The starting design was a nanobody modelled against the ribonuclease P protein component from Ahrensia.

Target: MMRKRAEFLSARNGVRATAKALRCEAQIVGENRDHPRIGFTVTKKNGNAVKRNRIKRRMRAAIQSAKNLKMRDGNNYVFIAKPNALTVPFVTLQSDIADLIRKSHKRLDVRPAAHNAKPDV

Starting nanobody: QVQLVESGGGSVQAGGSLRLSCAASGYTDDIDVMAWFRQAPGKGDERVAVILTFNGRTNYADSVKGRFTISQDNAKNTVYLQMNSLKPEDTALYYCASEEFIYGFKYKQNWGQGTQVTVSS

Here is the predicted structure of the unmutated complex.
Amino acid sequence: MMRKRAEFLSARNGVRATAKALRCEAQIVGENRDHPRIGFTVTKKNGNAVKRNRIKRRMRAAIQSAKNLKMRDGNNYVFIAKPNALTVPFVTLQSDIADLIRKSHKRLDVRPAAHNAKPDV
Amino acid sequence: QVQLVESGGGSVQAGGSLRLSCAASGYTDDIDVMAWFRQAPGKGDERVAVILTFNGRTNYADSVKGRFTISQDNAKNTVYLQMNSLKPEDTALYYCASEEFIYGFKYKQNWGQGTQVTVSS
């Protein structure tokens, strides 16, 4: 009899976290990096190109204005918009980003060893 | 696609200053990091400075700390390298690079052609 796997799955040695208006996928790239990396994903489910660009720019602004984000240098963080990301208050995006980083770190901290990364810019 | 164009190179006496510019054009919303590299005659490439475009955090090579400053003007999609107290050892081809997020955990590198800096004794 097969056991169901936990939904706590690695996407290329990463973890997933969820908040009110955003999701995050995070991975360890390696100890050789001296800065984190980020990305923003806004899919066609969020609307037309105008709406998607506005959501992405709100997410970028939220990261730029958020204080005390403790991103780790060896990690990549990809933030993914939920449908309500266009309309939630800006402070919700800021708190979601901070919350997602914290949750991601908890989940990464229970994983096996860090991964080596190829040199990046 | 992103294109990078450097400017501001030239010749200067030791102890002098120069300011390099790197203008990014095209779709720049997904660039998360920009950097300055240099290649001196007969030597490998050195990353002299890096800036995270989303929060302004910087790192420097030990050889230039305290003398060089990287900065950004997000309204113009431009990064600068202010080079003070120049030494003959700083003579090199200086070029900028960027990484931009694509999807998942995939990034694309973009490289400029470079601008020559020559420091005379």

Numbering runs sequentially along each chain, without an antibody scheme. CDR1 faced the target's basic helix (K56, R57, R60). CDR2 covered the target's D34–P36 loop and reached I38, I63 and M71, while CDR3 laid aromatic side chains across its strands. All structures and effects on binding here are computational predictions, and none was measured.

## Variant 1: Y107W

Y107 in CDR3 rested on the target's R37 and I38 and hydrogen-bonded to the I38 backbone. Tryptophan was predicted to bind better. It kept those interactions and also reached the target's N76 and V78, so the larger ring probably covered the sheet more fully. This became the parent sequence.

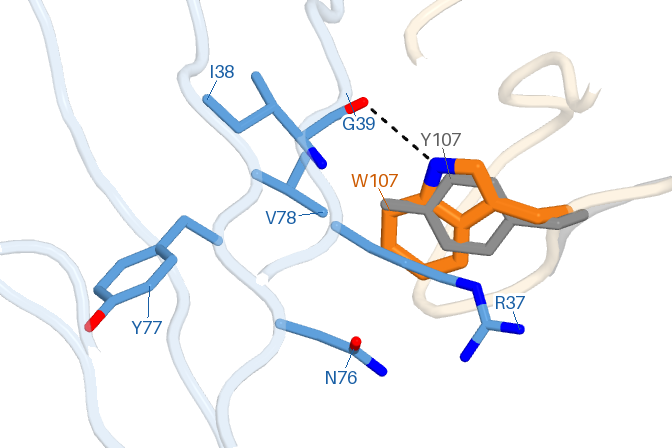
Y107W (old side chain gray, new orange) is shown with target R37, I38, N76 and V78 (blue). These views use one predicted model apiece and draw its polar contacts as dashes; the text goes by what most predictions agree on, which may be fewer bonds.

## Variant 2: I31W and V33H

In CDR1, I31 grazed the target's R60 and V33 lay against its H35. The pair scored below the parent. W31 found no lasting partner, while H33 touched the target's H35, R37 and V121 backbone. Binder W107 lost its hydrogen bond to I38, suggesting that the added bulk disturbed neighbouring contacts.

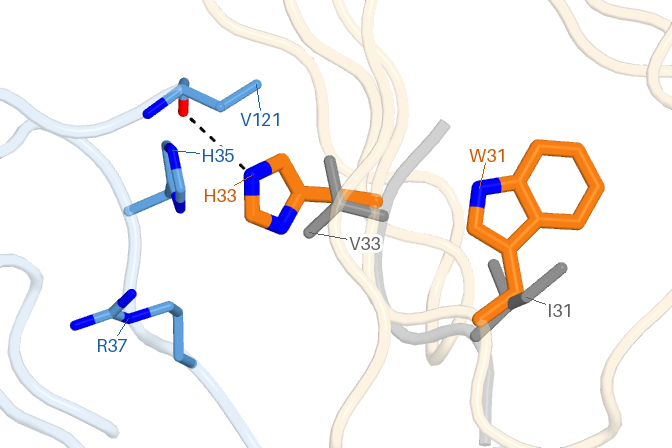
V33H and I31W are shown with target H35, R37 and V121.

## Variant 3: E99P and G104R

E99 in CDR3 formed a salt bridge with the target's R37, and G104 just brushed its V78. This variant ranked far lower and could not be placed reliably. Proline removes the charge and constrains the backbone, while arginine adds bulk and positive charge near a basic protein. Either could have been responsible.

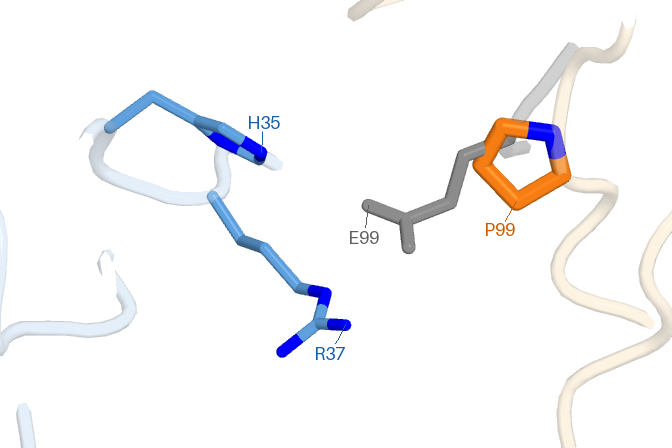
E99P is shown with target H35 and R37, with the variant overlaid on the earlier design's pose.

## Variant 4: D30F

D30 in CDR1 paired with the target's K56. The mutation was predicted to be neutral, and the parent was retained. F30 leaned on the target's R57 and R60 instead, so contact with these long side chains may have offset the lost salt bridge.

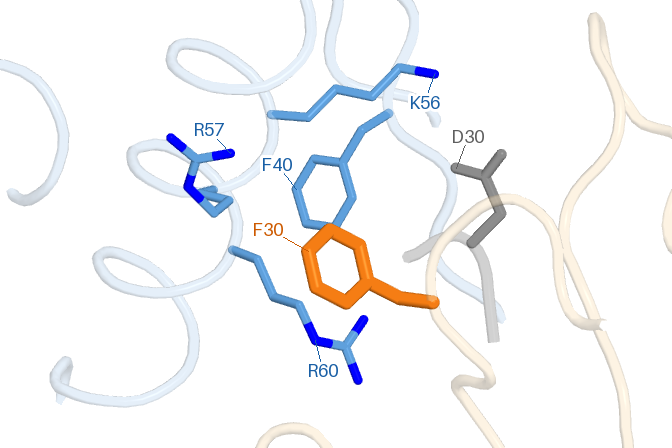
D30F is shown with target K56, R57 and R60.

## Variant 5: V33A and F101H

V33 touched the target's H35, and F101 in CDR3 sat on its G39, F40 and V78. The result was a predicted gain, and both mutations were carried forward. The nanobody shifted, leaving A33 without a regular contact. H101 stayed on G39 and V78 and hydrogen-bonded to the F40 backbone. A polar ring plausibly suits that exposed backbone, though the smaller residue at 33 may also have helped.

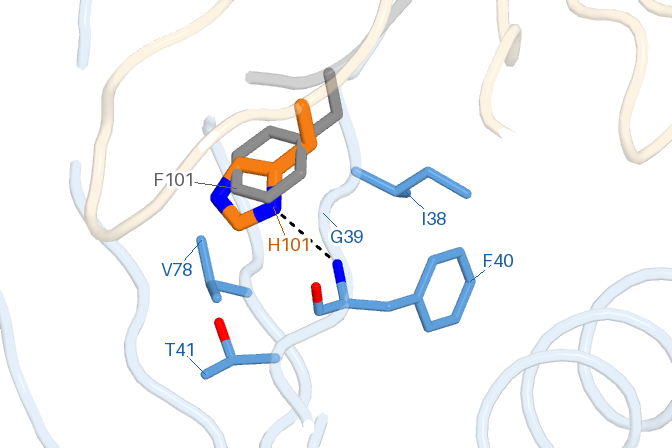
F101H is shown with target G39, F40 and V78.

## Variant 6: G104A and W107L

G104 lay at the edge of the target's V78, while W107 spanned its R37, I38, N76 and V78. The variant scored far below the parent, with no dependable binding mode. Leucine lacks tryptophan's broad face and hydrogen-bond donor, and alanine may have strained a turn that needed glycine.

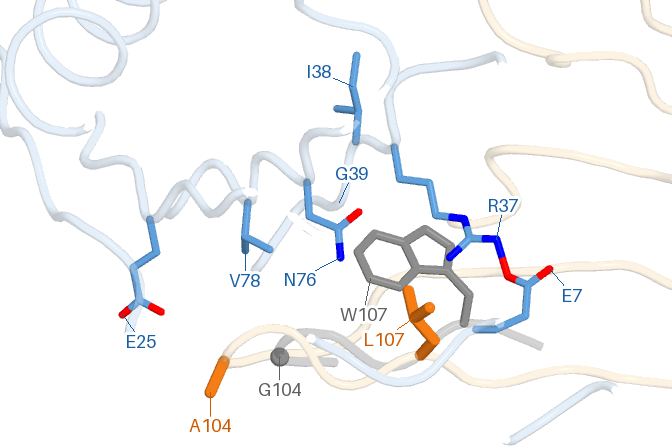
W107L and G104A are shown with target R37, I38, N76 and V78.

## Variant 7: D29N and D32F

In CDR1, D29 made a backbone hydrogen bond with the target's R60. D32 by now touched the target's I38 and formed a salt bridge with R60. The pair ranked higher and became the new parent sequence.

The pose moved, and F32 settled against the target's I38, G39, F40 and R60. N29 kept its backbone bond and binder I31 gained one to R60, although D30 lost a salt bridge there. Covering this partly hydrophobic patch was probably worth more than the charge pairs, but neither mutation was tested alone.

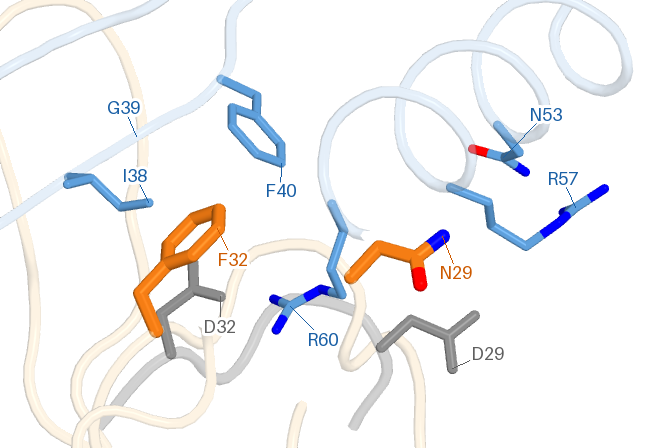
D32F and D29N are shown with target I38, G39, F40 and R60.

## Variant 8: N29E and F54H

N29 bonded through its backbone to the target's R60, and F54 in CDR2 nestled among its I38, I63 and M71. This combination was predicted to bind worse. Both new residues kept the same partners, but binder F32 slid from I38 and G39 toward H35 and R37. Histidine may have been too polar for the greasy site around position 54.

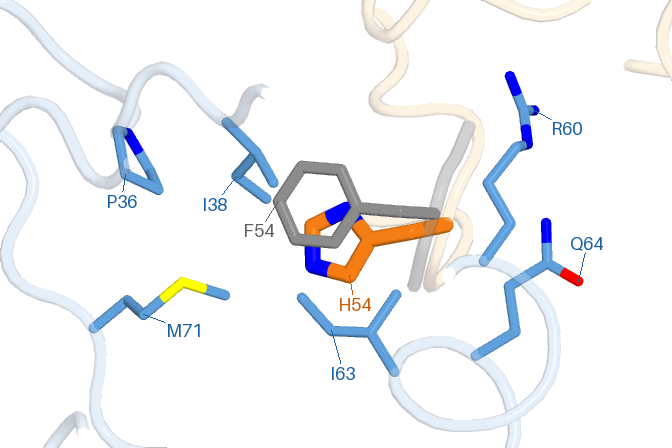
F54H is shown with target I38, I63 and M71.

## Variant 9: Y27N and F105S

Y27 in CDR1 hydrogen-bonded to the target's N53 and K56, while F105 in CDR3 covered its E25, A26, Q27, N76 and V78. The outcome was a large predicted loss. Neither replacement held a contact, the nanobody moved, and its F32 left G39 and F40. The shorter side chains apparently gave up anchors on both helix and sheet.

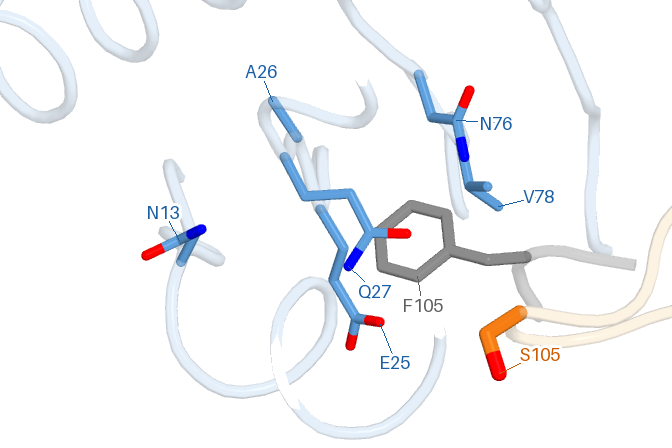
F105S is shown with target E25, A26, Q27, N76 and V78.

## Variant 10: N55Q and W107Y

N55 in CDR2 had no consistent partner, whereas W107 lay across the target's sheet and bonded to its I38 backbone. The variant ranked far lower. In an altered pose, Q55 reached the target's L69, while Y107 retained only R37 and N76. This fits the earlier preference for tryptophan, although Q55 may have contributed.

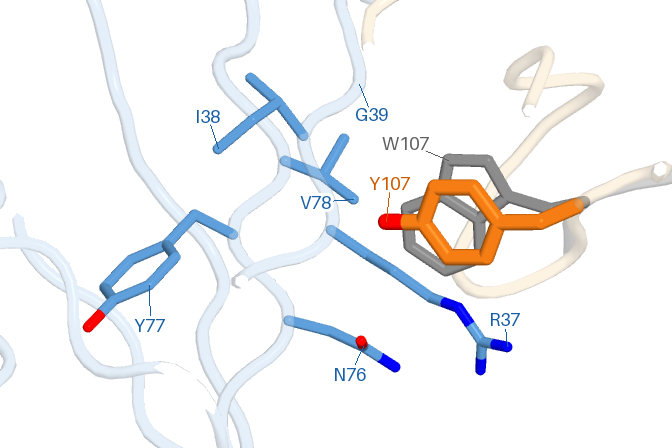
W107Y is shown with target R37, I38, N76 and V78.

## Variant 11: F105G and W107Y

F105 and W107 together covered the target's strands, sharing N76 and V78. Replacing both was predicted to be strongly deleterious. G105 made no stable contact, Y107 again held only R37 and N76, and binder F32 lost G39, F40 and R60. Reduced coverage by CDR3 seemed to unsettle CDR1 too.

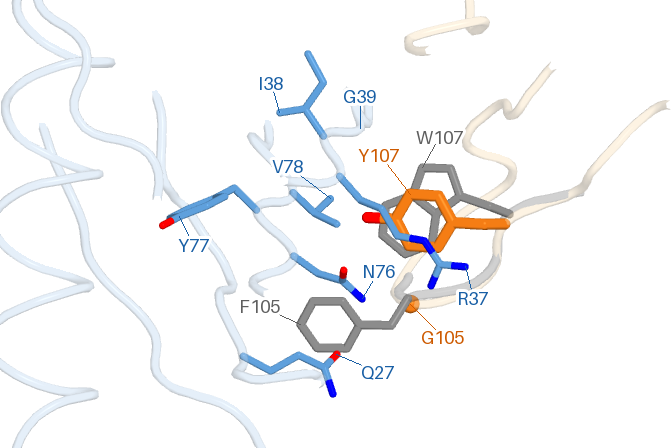
W107Y and F105G are shown with target Q27, R37, I38, N76 and V78.

## Variant 12: T28Y and F54Y

T28 in CDR1 skimmed the target's R60, and F54 sat against its I38, I63 and M71. The variant scored about level with the parent and was not kept. Y28 made a backbone hydrogen bond with R60, and Y54 preserved the phenylalanine's contacts, suggesting room for a hydroxyl there.

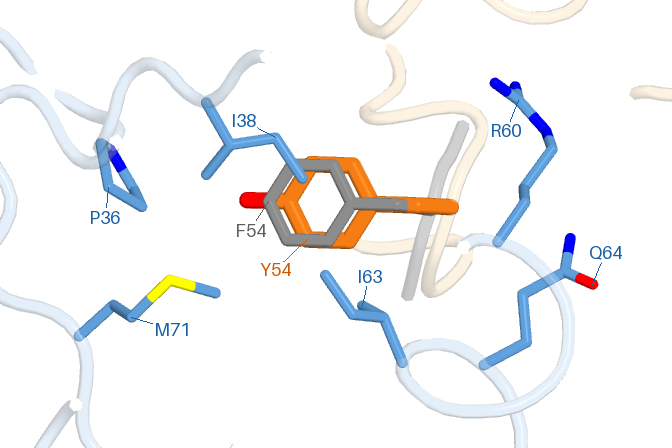
F54Y is shown with target I38, I63 and M71.

## Variant 13: N59A and H101T

N59 in CDR2 hydrogen-bonded to the side chain and backbone of the target's D34. H101 bonded to the target's F40 backbone and touched G39 and V78. The pair was predicted to bind much worse, and its placement was uncertain. Alanine cannot make asparagine's side-chain bonds and threonine has less reach than histidine, so both loops may have lost their footing.

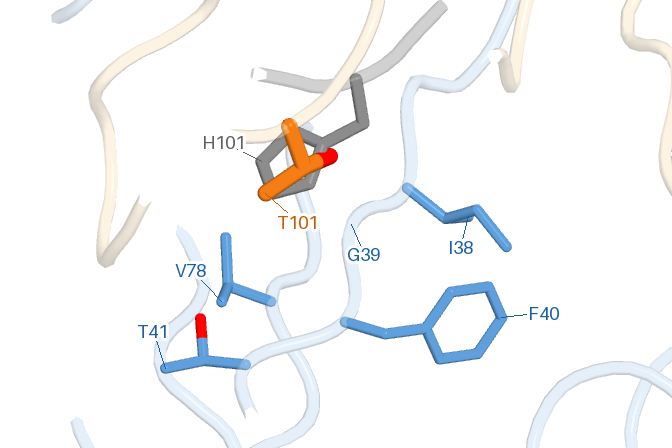
H101T is shown with target G39, F40 and V78.

## Variant 14: N29D and L52E

N29 had its backbone bond to the target's R60, and L52 in CDR2 rested on its H35 and P36. This variant scored well below the parent. D29 kept the bond, but E52 lost P36 and binder F32 left G39 and F40. Since earlier parents carried D29, the likelier cause was a carboxylate in a nonpolar contact near the target's acidic D34.

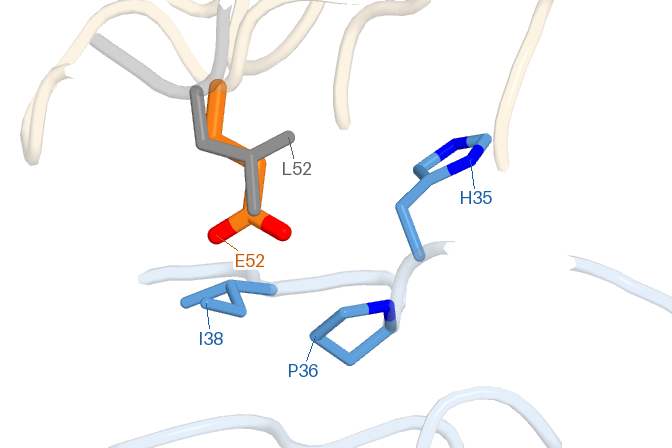
L52E is shown with target H35, P36 and I38.

## Variant 15: D30G and F54S

D30 formed a salt bridge with the target's K56, and F54 occupied its I38, I63 and M71 patch. The predicted loss was large. As the nanobody repositioned, G30 had no partner and S54 touched only the target's F40. D30F had been tolerated, which points toward the missing ring at 54, though glycine could also have loosened CDR1.

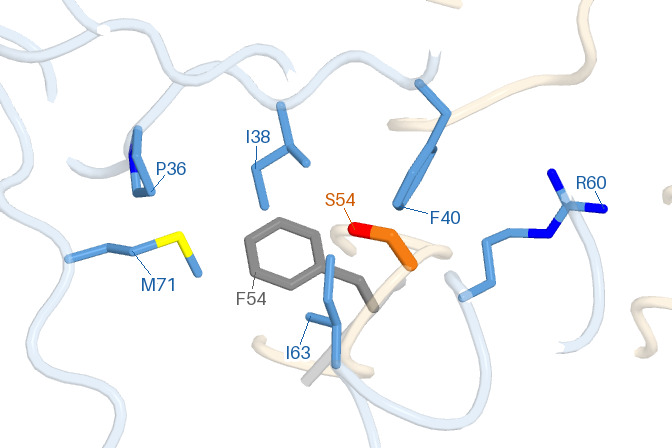
F54S is shown with target I38, F40, I63 and M71.

## Variant 16: L52Y and N59P

L52 lay on the target's H35 and P36, and N59 held its D34. The variant ranked far lower. Y52 hydrogen-bonded to D34 and H35 but lost P36, while P59 made no persistent contact. The pose changed, breaking the backbone bonds from binder N29 and I31 to R60. Tyrosine's bulk or proline's rigidity may have displaced CDR2.

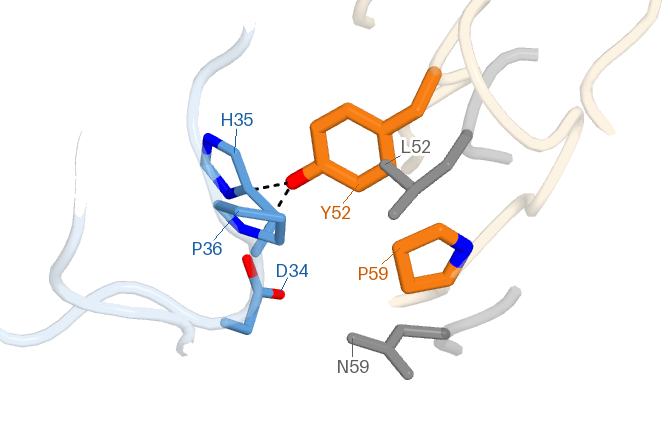
L52Y and N59P are shown with target D34, H35 and P36.

## What the predictions favor

The best design was variant 7, carrying D29N, D32F, V33A, F101H and Y107W. It ranked far above the start, with a confidently modelled interface.

Final nanobody: QVQLVESGGGSVQAGGSLRLSCAASGYTNDIFAMAWFRQAPGKGDERVAVILTFNGRTNYADSVKGRFTISQDNAKNTVYLQMNSLKPEDTALYYCASEEHIYGFKWKQNWGQGTQVTVSS

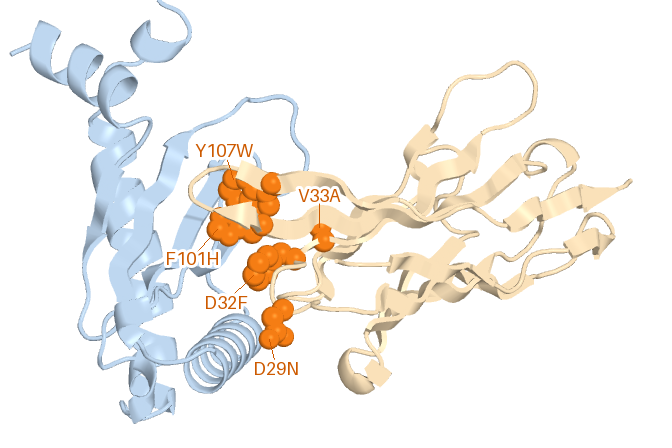
The final complex is shown with the target pale blue, the binder pale orange and the changed side chains as orange spheres.

The predictions favor broad aromatic coverage of the target's strands and neighbouring hydrophobic patch. Binder W107 has the clearest support, as the only predicted gain from a lone mutation. Evidence from paired mutations favors F105 over the target's E25–Q27, F32 over its I38–F40, and phenylalanine or tyrosine at binder position 54 against its I63 and M71.

Around that core, the predictions favor binder H101 at the target's F40 backbone, L52 on its H35 and P36, N59 at its D34, E99 beside its R37, and Y27 reaching its N53 and K56. Acidic residues were not essential along the basic helix: binder position 30 accepted phenylalanine, and position 29 bonded through its backbone.

The changes to avoid, all seen in pairs, are shrinking the binder's aromatic anchors, adding bulk at 31 and 33, putting charge or a large ring at 52, replacing G104, and introducing proline at 59 or 99.